Designing a nanobody against a transcription elongation factor from Alphaproteobacteria

A phenylalanine at the end of a helix was the landmark of this site, with the starting nanobody gathered around its ring and the neighboring backbone. It belonged to a transcription elongation factor from Alphaproteobacteria, possibly a single domain of that protein. All structures and outcomes here were computed, and none has been tested experimentally.

The target sequence: MASERSAAELDQDPLIVADGRQSDAAAALQRGVCRTLRAFGHSVITELPLANGRRADVVALSASGDIMIVEIKSCLTDYRTDGKWHEYLDFCDRLYFAVSADFPNEVIPERAGLILADRYGAELVREPTEERLNAARRKTMMLCFARAAALRLQHHLDPGCGLRS

The starting nanobody: QVQLQESGGGLVEAGGSLRLSCLGSGLTSSIESNGWFRQAPGKEREFVASIVRIDGITNYADSVKGRFTISRDNAKNTVYLQMSSLKPEDTAVYYCAGMKRLRPFVWGQGTQVTVSS

This is the structural model for those sequences.
Amino acid sequence: MASERSAAELDQDPLIVADGRQSDAAAALQRGVCRTLRAFGHSVITELPLANGRRADVVALSASGDIMIVEIKSCLTDYRTDGKWHEYLDFCDRLYFAVSADFPNEVIPERAGLILADRYGAELVREPTEERLNAARRKTMMLCFARAAALRLQHHLDPGCGLRS
Amino acid sequence: QVQLQESGGGLVEAGGSLRLSCLGSGLTSSIESNGWFRQAPGKEREFVASIVRIDGITNYADSVKGRFTISRDNAKNTVYLQMSSLKPEDTAVYYCAGMKRLRPFVWGQGTQVTVSS
């Protein structure tokens, strides 16, 4: 886990993750979600900028090309101040909210799935309504995922490489 | 329509090895990933290892990485867990699972592994 943080020299490129605004509580939930998604065989990336200007907390890509977004809500205030969560629906096949066990689950819209998480793992409580991306949007999201992952890997391996175009 | 059957558990001394097997039958193509989980007495079931059906990519819990190896024999429709350098804390009932999306949807009956000190 230290490798991403040891790359604190990361530049301002929006595809290179800086987690300076994430609370300790949100980071714990994110850790558990990502560990569980990987355990089930999905590739994950965090803090992925989307074409509409939003940033998805966690994006998972299945081996068969399914795209999932998981938004982390560590407290009720976080959820209530995000009035535009529905805008993530254009970028995934399935949208989930991940919350802690003490979160009031009933406020999470039934359109979205529900995940209970802690720092060690996550459990699916409710599946979302699935609306599969059309081919053009799927290709765009797969490219966005792949390009972000490749850039972050190269930056991790060679932190000075961010000056190349 | 999918059934999983574990075998290969038993009693072994610390430092020893065991290989668990998980035989699949029925509509096993519905499984995206096979997993091994374990449950020690009084504890929750925990993830041990997984293997993705399509590309064979594996993942391991930190506590077993470097000691356990998951593999799949497609011809025999069997998933294996090779366990080495066993420790008393590895004592548990081991469960084979078929997983899709974000949850296991089929489990075997479990096989007991007991590591004596």
């Amino acid at each position: 886990m230290a490798s991403e943080r040891s790359a604190a020299e990361l530049d301002q490129d929006p595809l290179i993750v800086a987690d300076g605004r994430q609370s300790d509580a949100a980071a714990a939930l994110q850790r558990g979600v990502c560990r569980t998604l990987r355990a089930f065989g999905h590739s994950v990336i965090t803090e992925l900028p989307l074409a509409n200007g939003r940033r998805a907390d966690v994006v998972a890509l299945s081996a068969s090309g399914d795209i999932m977004i998981v938004e982390i809500k560590s407290c009720l205030t976080d959820y209530r101040t995000d009035g535009k969560w529905h805008e993530y629906l254009d970028f995934c096949d399935r949208l989930y909210f991940a919350v802690s066990a003490d979160f009031p689950n009933e406020v999470i819209p039934e359109r979205a799935g529900l995940i209970l998480a802690d720092r060690y793992g996550a459990e699916l409580v409710r599946e979302p309504t699935e609306e599969r991306l059309n081919a053009a949007r799927r290709k765009t999201m797969m490219l966005c995922f792949a390009r972000a992952a490749a850039l972050r890997l190269q930056h991790h391996l060679d932190p000075g490489c961010g000056l190349r175009s | 329509q999918v059934q999983l059957q574990e075998s290969g558990g038993g009693l072994v001394e610390a430092g020893g090895s065991l290989r668990l097997s998980c035989l699949g039958s029925g509509l096993t193509s519905s499984i995206e990933s096979n997993g091994w989980f374990r449950q020690a007495p009084g504890k929750e079931r925990e993830f041990v290892a997984s293997i993705v059906r399509i590309d064979g990519i594996t993942n391991y819990a930190d506590s077993v990485k470097g000691r356990f190896t998951i593999s799949r024999d497609n011809a025999k429709n069997t998933v294996y867990l090779q366990m080495s350098s066993l420790k008393p804390e590895d004592t548990a009932v081991y469960y084979c699972a078929g997983m899709k999306r974000l949850r296991p949807f089929v489990w075997g009956q479990g096989t007991q592994v007991t590591v004596s000190s």

Residues are numbered sequentially along each chain, not by an antibody scheme. The phenylalanine was target F40. Binder M99 and P104 in CDR3 lay against it, while binder S33, S50 and N59 hydrogen-bonded to the backbone of target F40, A39 and R38, respectively. CDR3 also reached the strands beside the helix. Each design made one substitution in the running best, initially the starting nanobody.

The first design, M99F in CDR3, ranked lower. Phenylalanine lay against target F40 as methionine had, but binder N59 lost its packing against target R38. Aromatic rings often pair well, yet this rigid one may have nudged the binder where flexible methionine could adapt.

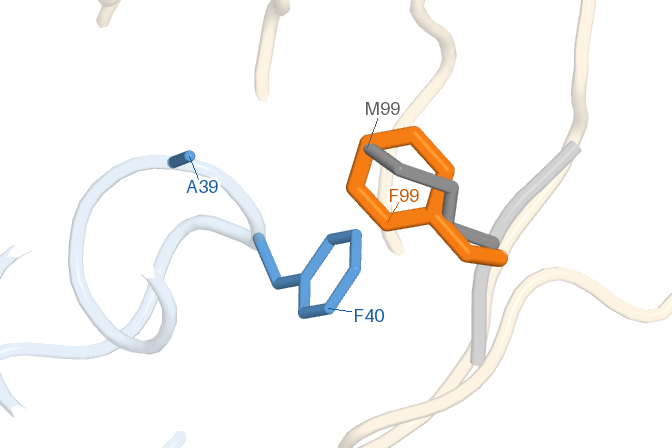
M99F beside target A39 and F40, with the old side chain in gray, the new one in orange and target residues in blue. Each close-up shows one of several predicted models, with close polar atoms joined by dashes; the text follows the consensus of the predictions, so the two can differ.

R101P, also in CDR3, was predicted to weaken binding greatly, and the complex could not be modelled reliably. Arginine had formed a salt bridge with target E130, rested against target R94 despite their like charges, and made a backbone hydrogen bond to target H42. Proline has neither the reach nor the charge, and it also lacks a backbone NH, so several losses may have combined.

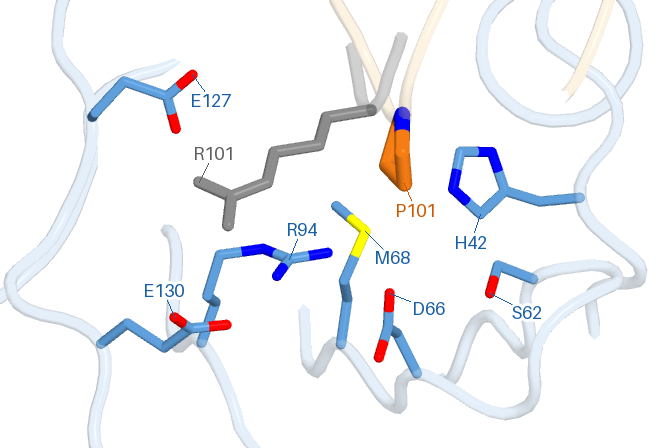
R101P with target residues including H42, R94 and E130.

With S33A in CDR1, predicted binding was reduced. Serine had hydrogen-bonded to the backbone of target F40, whereas alanine only grazed that residue. Binder L102 picked up a contact with target M68, apparently too little to make up for the missing hydroxyl.

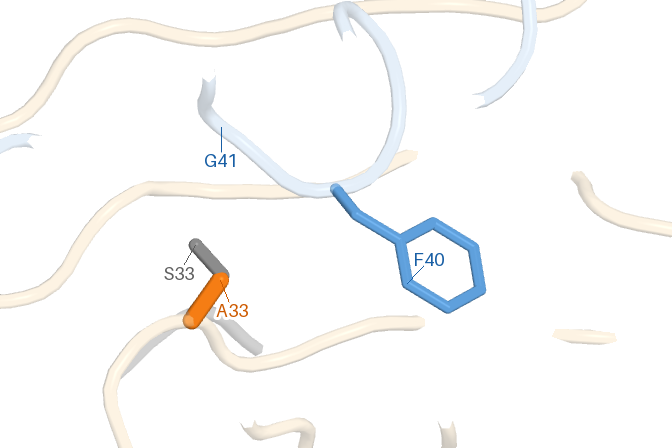
S33A next to target F40 and G41.

S50W in CDR2 ranked far lower. The serine had made a hydrogen bond to the backbone of target A39, and with tryptophan no dependable binding arrangement emerged. A small polar group lying so near the target's main chain probably left no room for an indole.

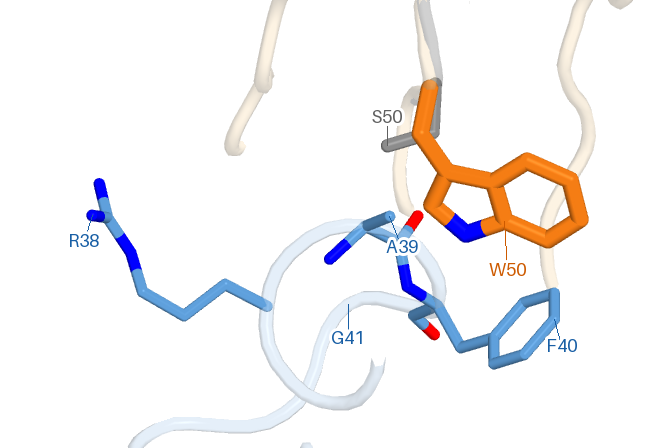
S50W, laid onto the earlier design's pose, with target R38, A39, F40 and G41.

Predicted binding was essentially unchanged by I54L in CDR2. Isoleucine had touched target loop residues A63 and S64, and leucine kept only A63. This patch seemed tolerant of a shift in branching. The starting nanobody remained the running best.

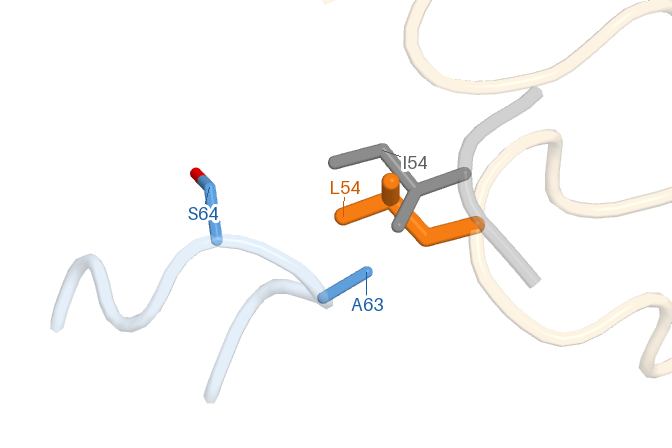
I54L alongside target A63 and S64.

S33Y was computed to be strongly unfavorable, leaving the binder's placement uncertain. Tyrosine has a hydroxyl, but carries it at the far end of a large ring. It presumably could neither fit the serine's space nor reproduce its short link to the backbone of target F40.

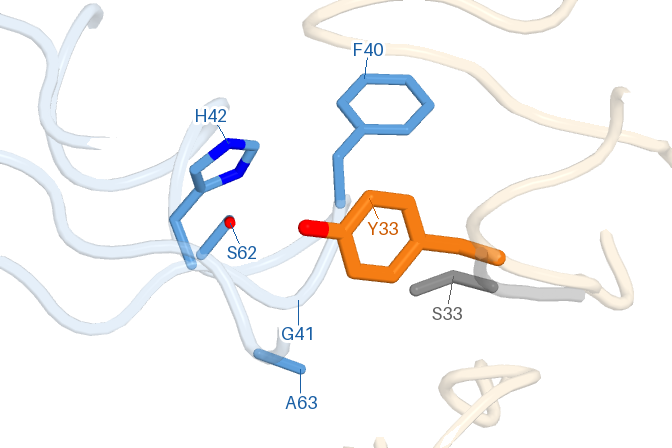
S33Y with target residues including F40, G41 and H42.

N59K in CDR2 sharply reduced predicted binding and gave no trustworthy model of the complex. Asparagine had hydrogen-bonded to the backbone of target R38 and nestled against R38 and A39. Lysine is longer, lacks the amide, and would bring positive charge toward a helix bearing R35 and R38. Either shape or charge could have been responsible.

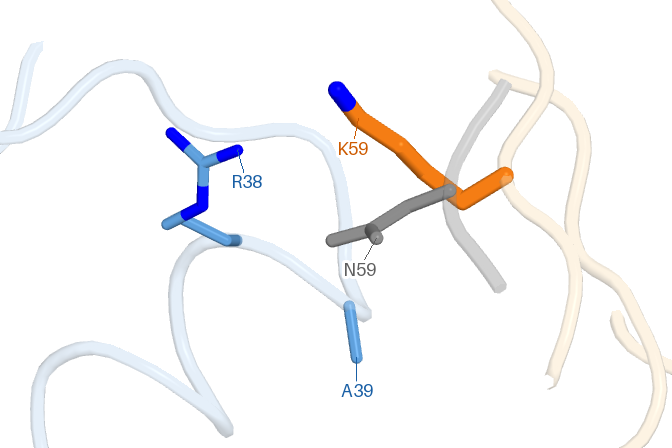
N59K near target R38 and A39.

R101N ranked much lower, with no reliable placement on the target. Unlike proline, asparagine keeps an ordinary backbone, so it could in principle have retained the bond to target H42. The two results together suggested that the arginine side chain itself mattered, through its salt bridge to target E130, its packing along R94, or both.

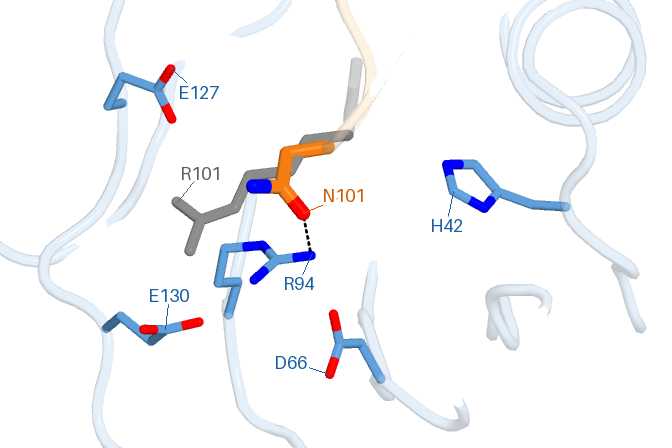
R101N with target residues including H42, R94 and E130.

V52I in CDR2 was predicted to weaken binding severely. Valine had sat against target G41, and the isoleucine version had no well-defined bound position. Glycine lets a partner come right up to the backbone, and the fit may have been too close for even one extra carbon.

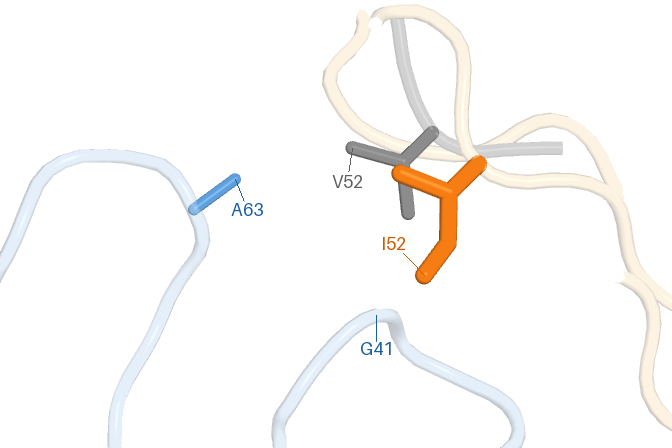
V52I beside target G41 and A63.

For L102G in CDR3, predicted binding fell steeply and the docking became uncertain. Leucine had occupied a hydrophobic patch formed by target L37, Y96 and L124, between helix and strands. Glycine would leave that patch unfilled and make the loop more flexible, both plausible costs.

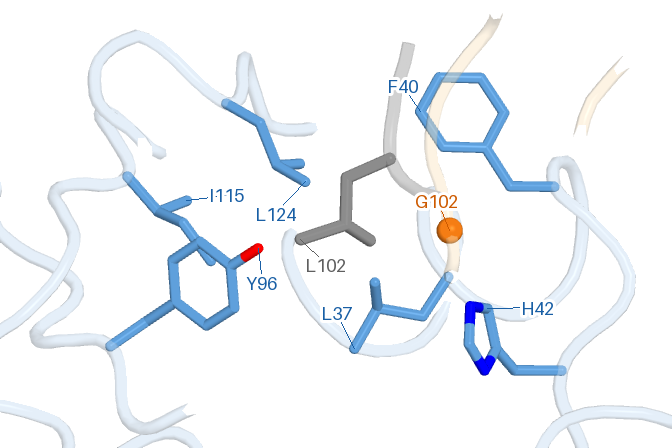
L102G with target residues including L37, Y96, I115 and L124.

S33P ranked far below the running best and yielded no convincing complex. Proline removed the hydroxyl that had bonded to the backbone of target F40. It also restricts the binder's own backbone, which may be why it fared worse than alanine.

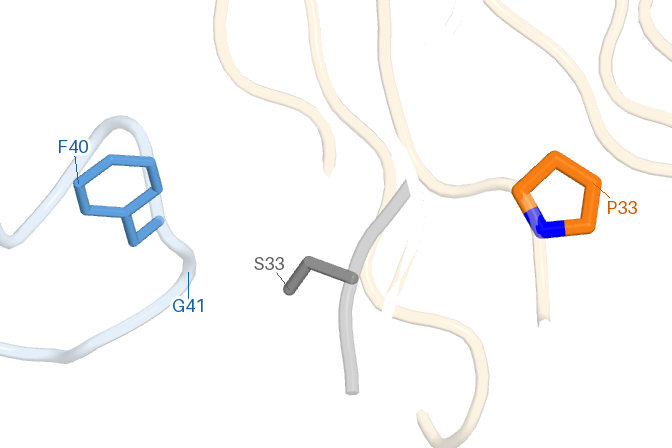
S33P, laid onto the earlier design's pose, with target F40 and G41.

S33T was computed to be favorable. Threonine kept serine's hydrogen bond to the backbone of target F40 and added packing against that residue, likely through its methyl group. Of the replacements tried here, only threonine held a hydroxyl at serine's distance from the main chain, suggesting a need for a short hydrogen-bonding group with a little room beside it. This design became the running best.

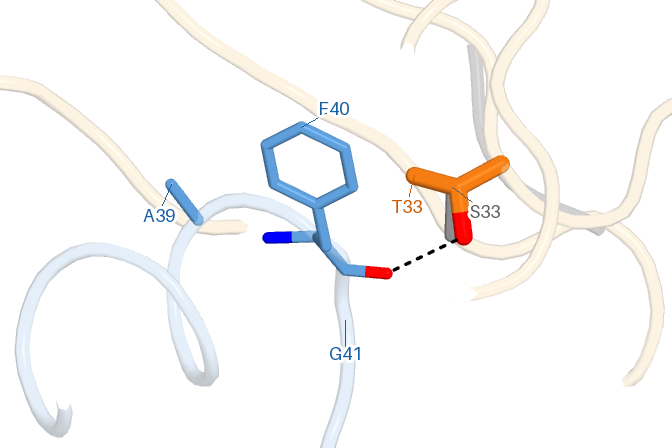
S33T against target A39, F40 and G41.

Made on top of S33T, R103K in CDR3 ranked about level with the running best. Lysine rested on target L124 just as arginine had. Both offer a long aliphatic stem and a positive tip, so the guanidinium group seemed dispensable here. The substitution was not carried forward.

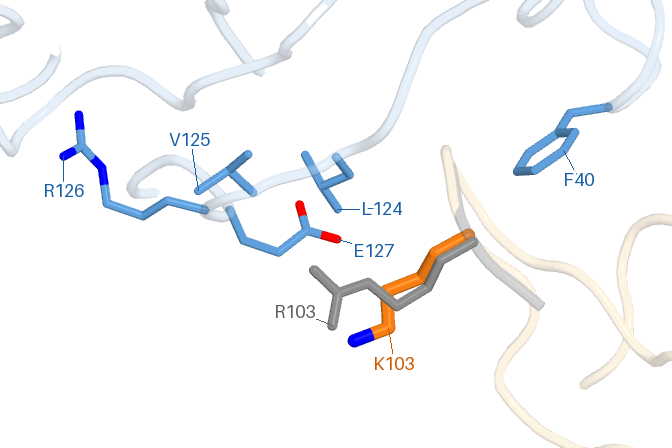
R103K with target residues including L124 and E127.

D55N in CDR2 was computed to be highly unfavorable. Aspartate had made no consistent contact with the target, and asparagine merely brushed target A63, so the contacts did not explain the result. The negative charge may have supported the loop's shape or the overall electrostatics, but that is a guess.

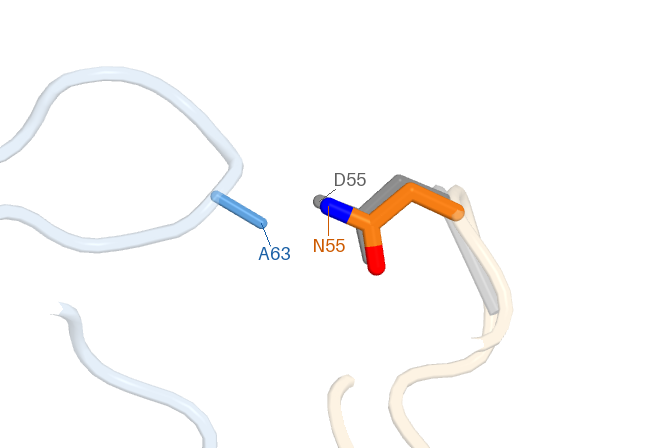
D55N near target A63.

P104V in CDR3 ranked higher than the running best and was kept. Both proline and valine lay against target F40, so no new partner accounted for the gain. Valine's branched side chain may have fitted the ring better, or removing proline may have let the loop settle more comfortably.

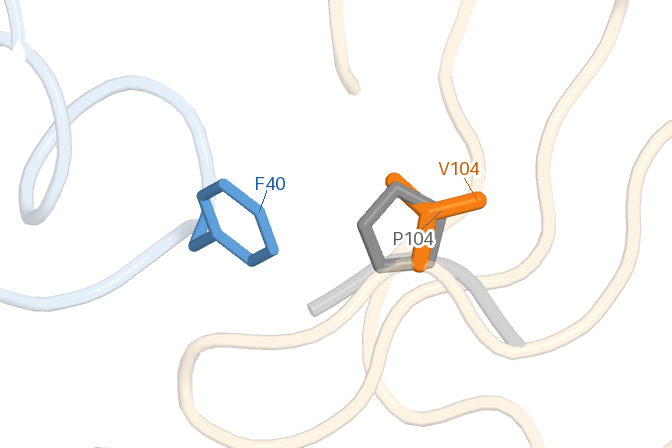
P104V beside target F40.

The best design overall combined S33T and P104V. It ranked far above the starting nanobody, and its interface was predicted with confidence. In that model binder L102 also reached target I115, while binder N59 kept its contacts with target R38 but no longer leaned on A39.

The final sequence: QVQLQESGGGLVEAGGSLRLSCLGSGLTSSIETNGWFRQAPGKEREFVASIVRIDGITNYADSVKGRFTISRDNAKNTVYLQMSSLKPEDTAVYYCAGMKRLRVFVWGQGTQVTVSS

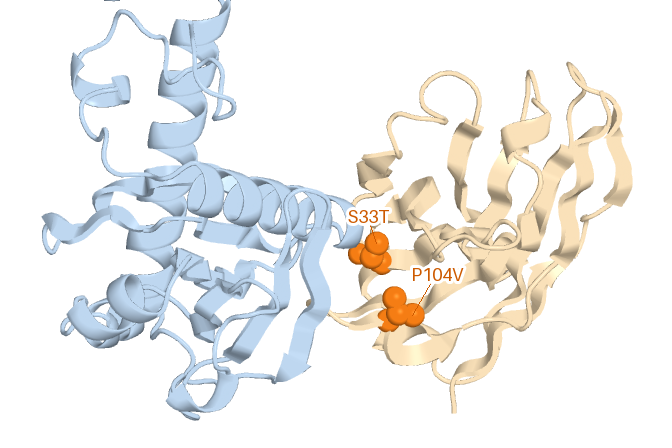
The whole final complex, with the target in pale blue, the binder in pale orange and the side chains that differ from the start as orange spheres.

For this target, the predictions favor surrounding F40 with modestly sized side chains: threonine at binder position 33, methionine at 99 and valine at 104. They favor short hydrogen-bonding groups facing the backbone of target R38 to F40, namely binder N59, S50 and T33, and the compact binder V52 against target G41. Toward the strands, they favor leucine at 102 for the patch of target L37, Y96, I115 and L124, and arginine at 101 to reach target E130. Binder F47 on target A39 and the salt bridge from binder D62 to target R35 persisted but were never varied.

The computed results leave room for conservative swaps at binder positions 54 and 103. They argue against aromatic rings at 33, 50 and 99, extra bulk at 52, lysine at 59, losing the hydroxyl at 33, and shortening 101 or 102. They also favor keeping binder D55, even though it had no lasting contact with the target.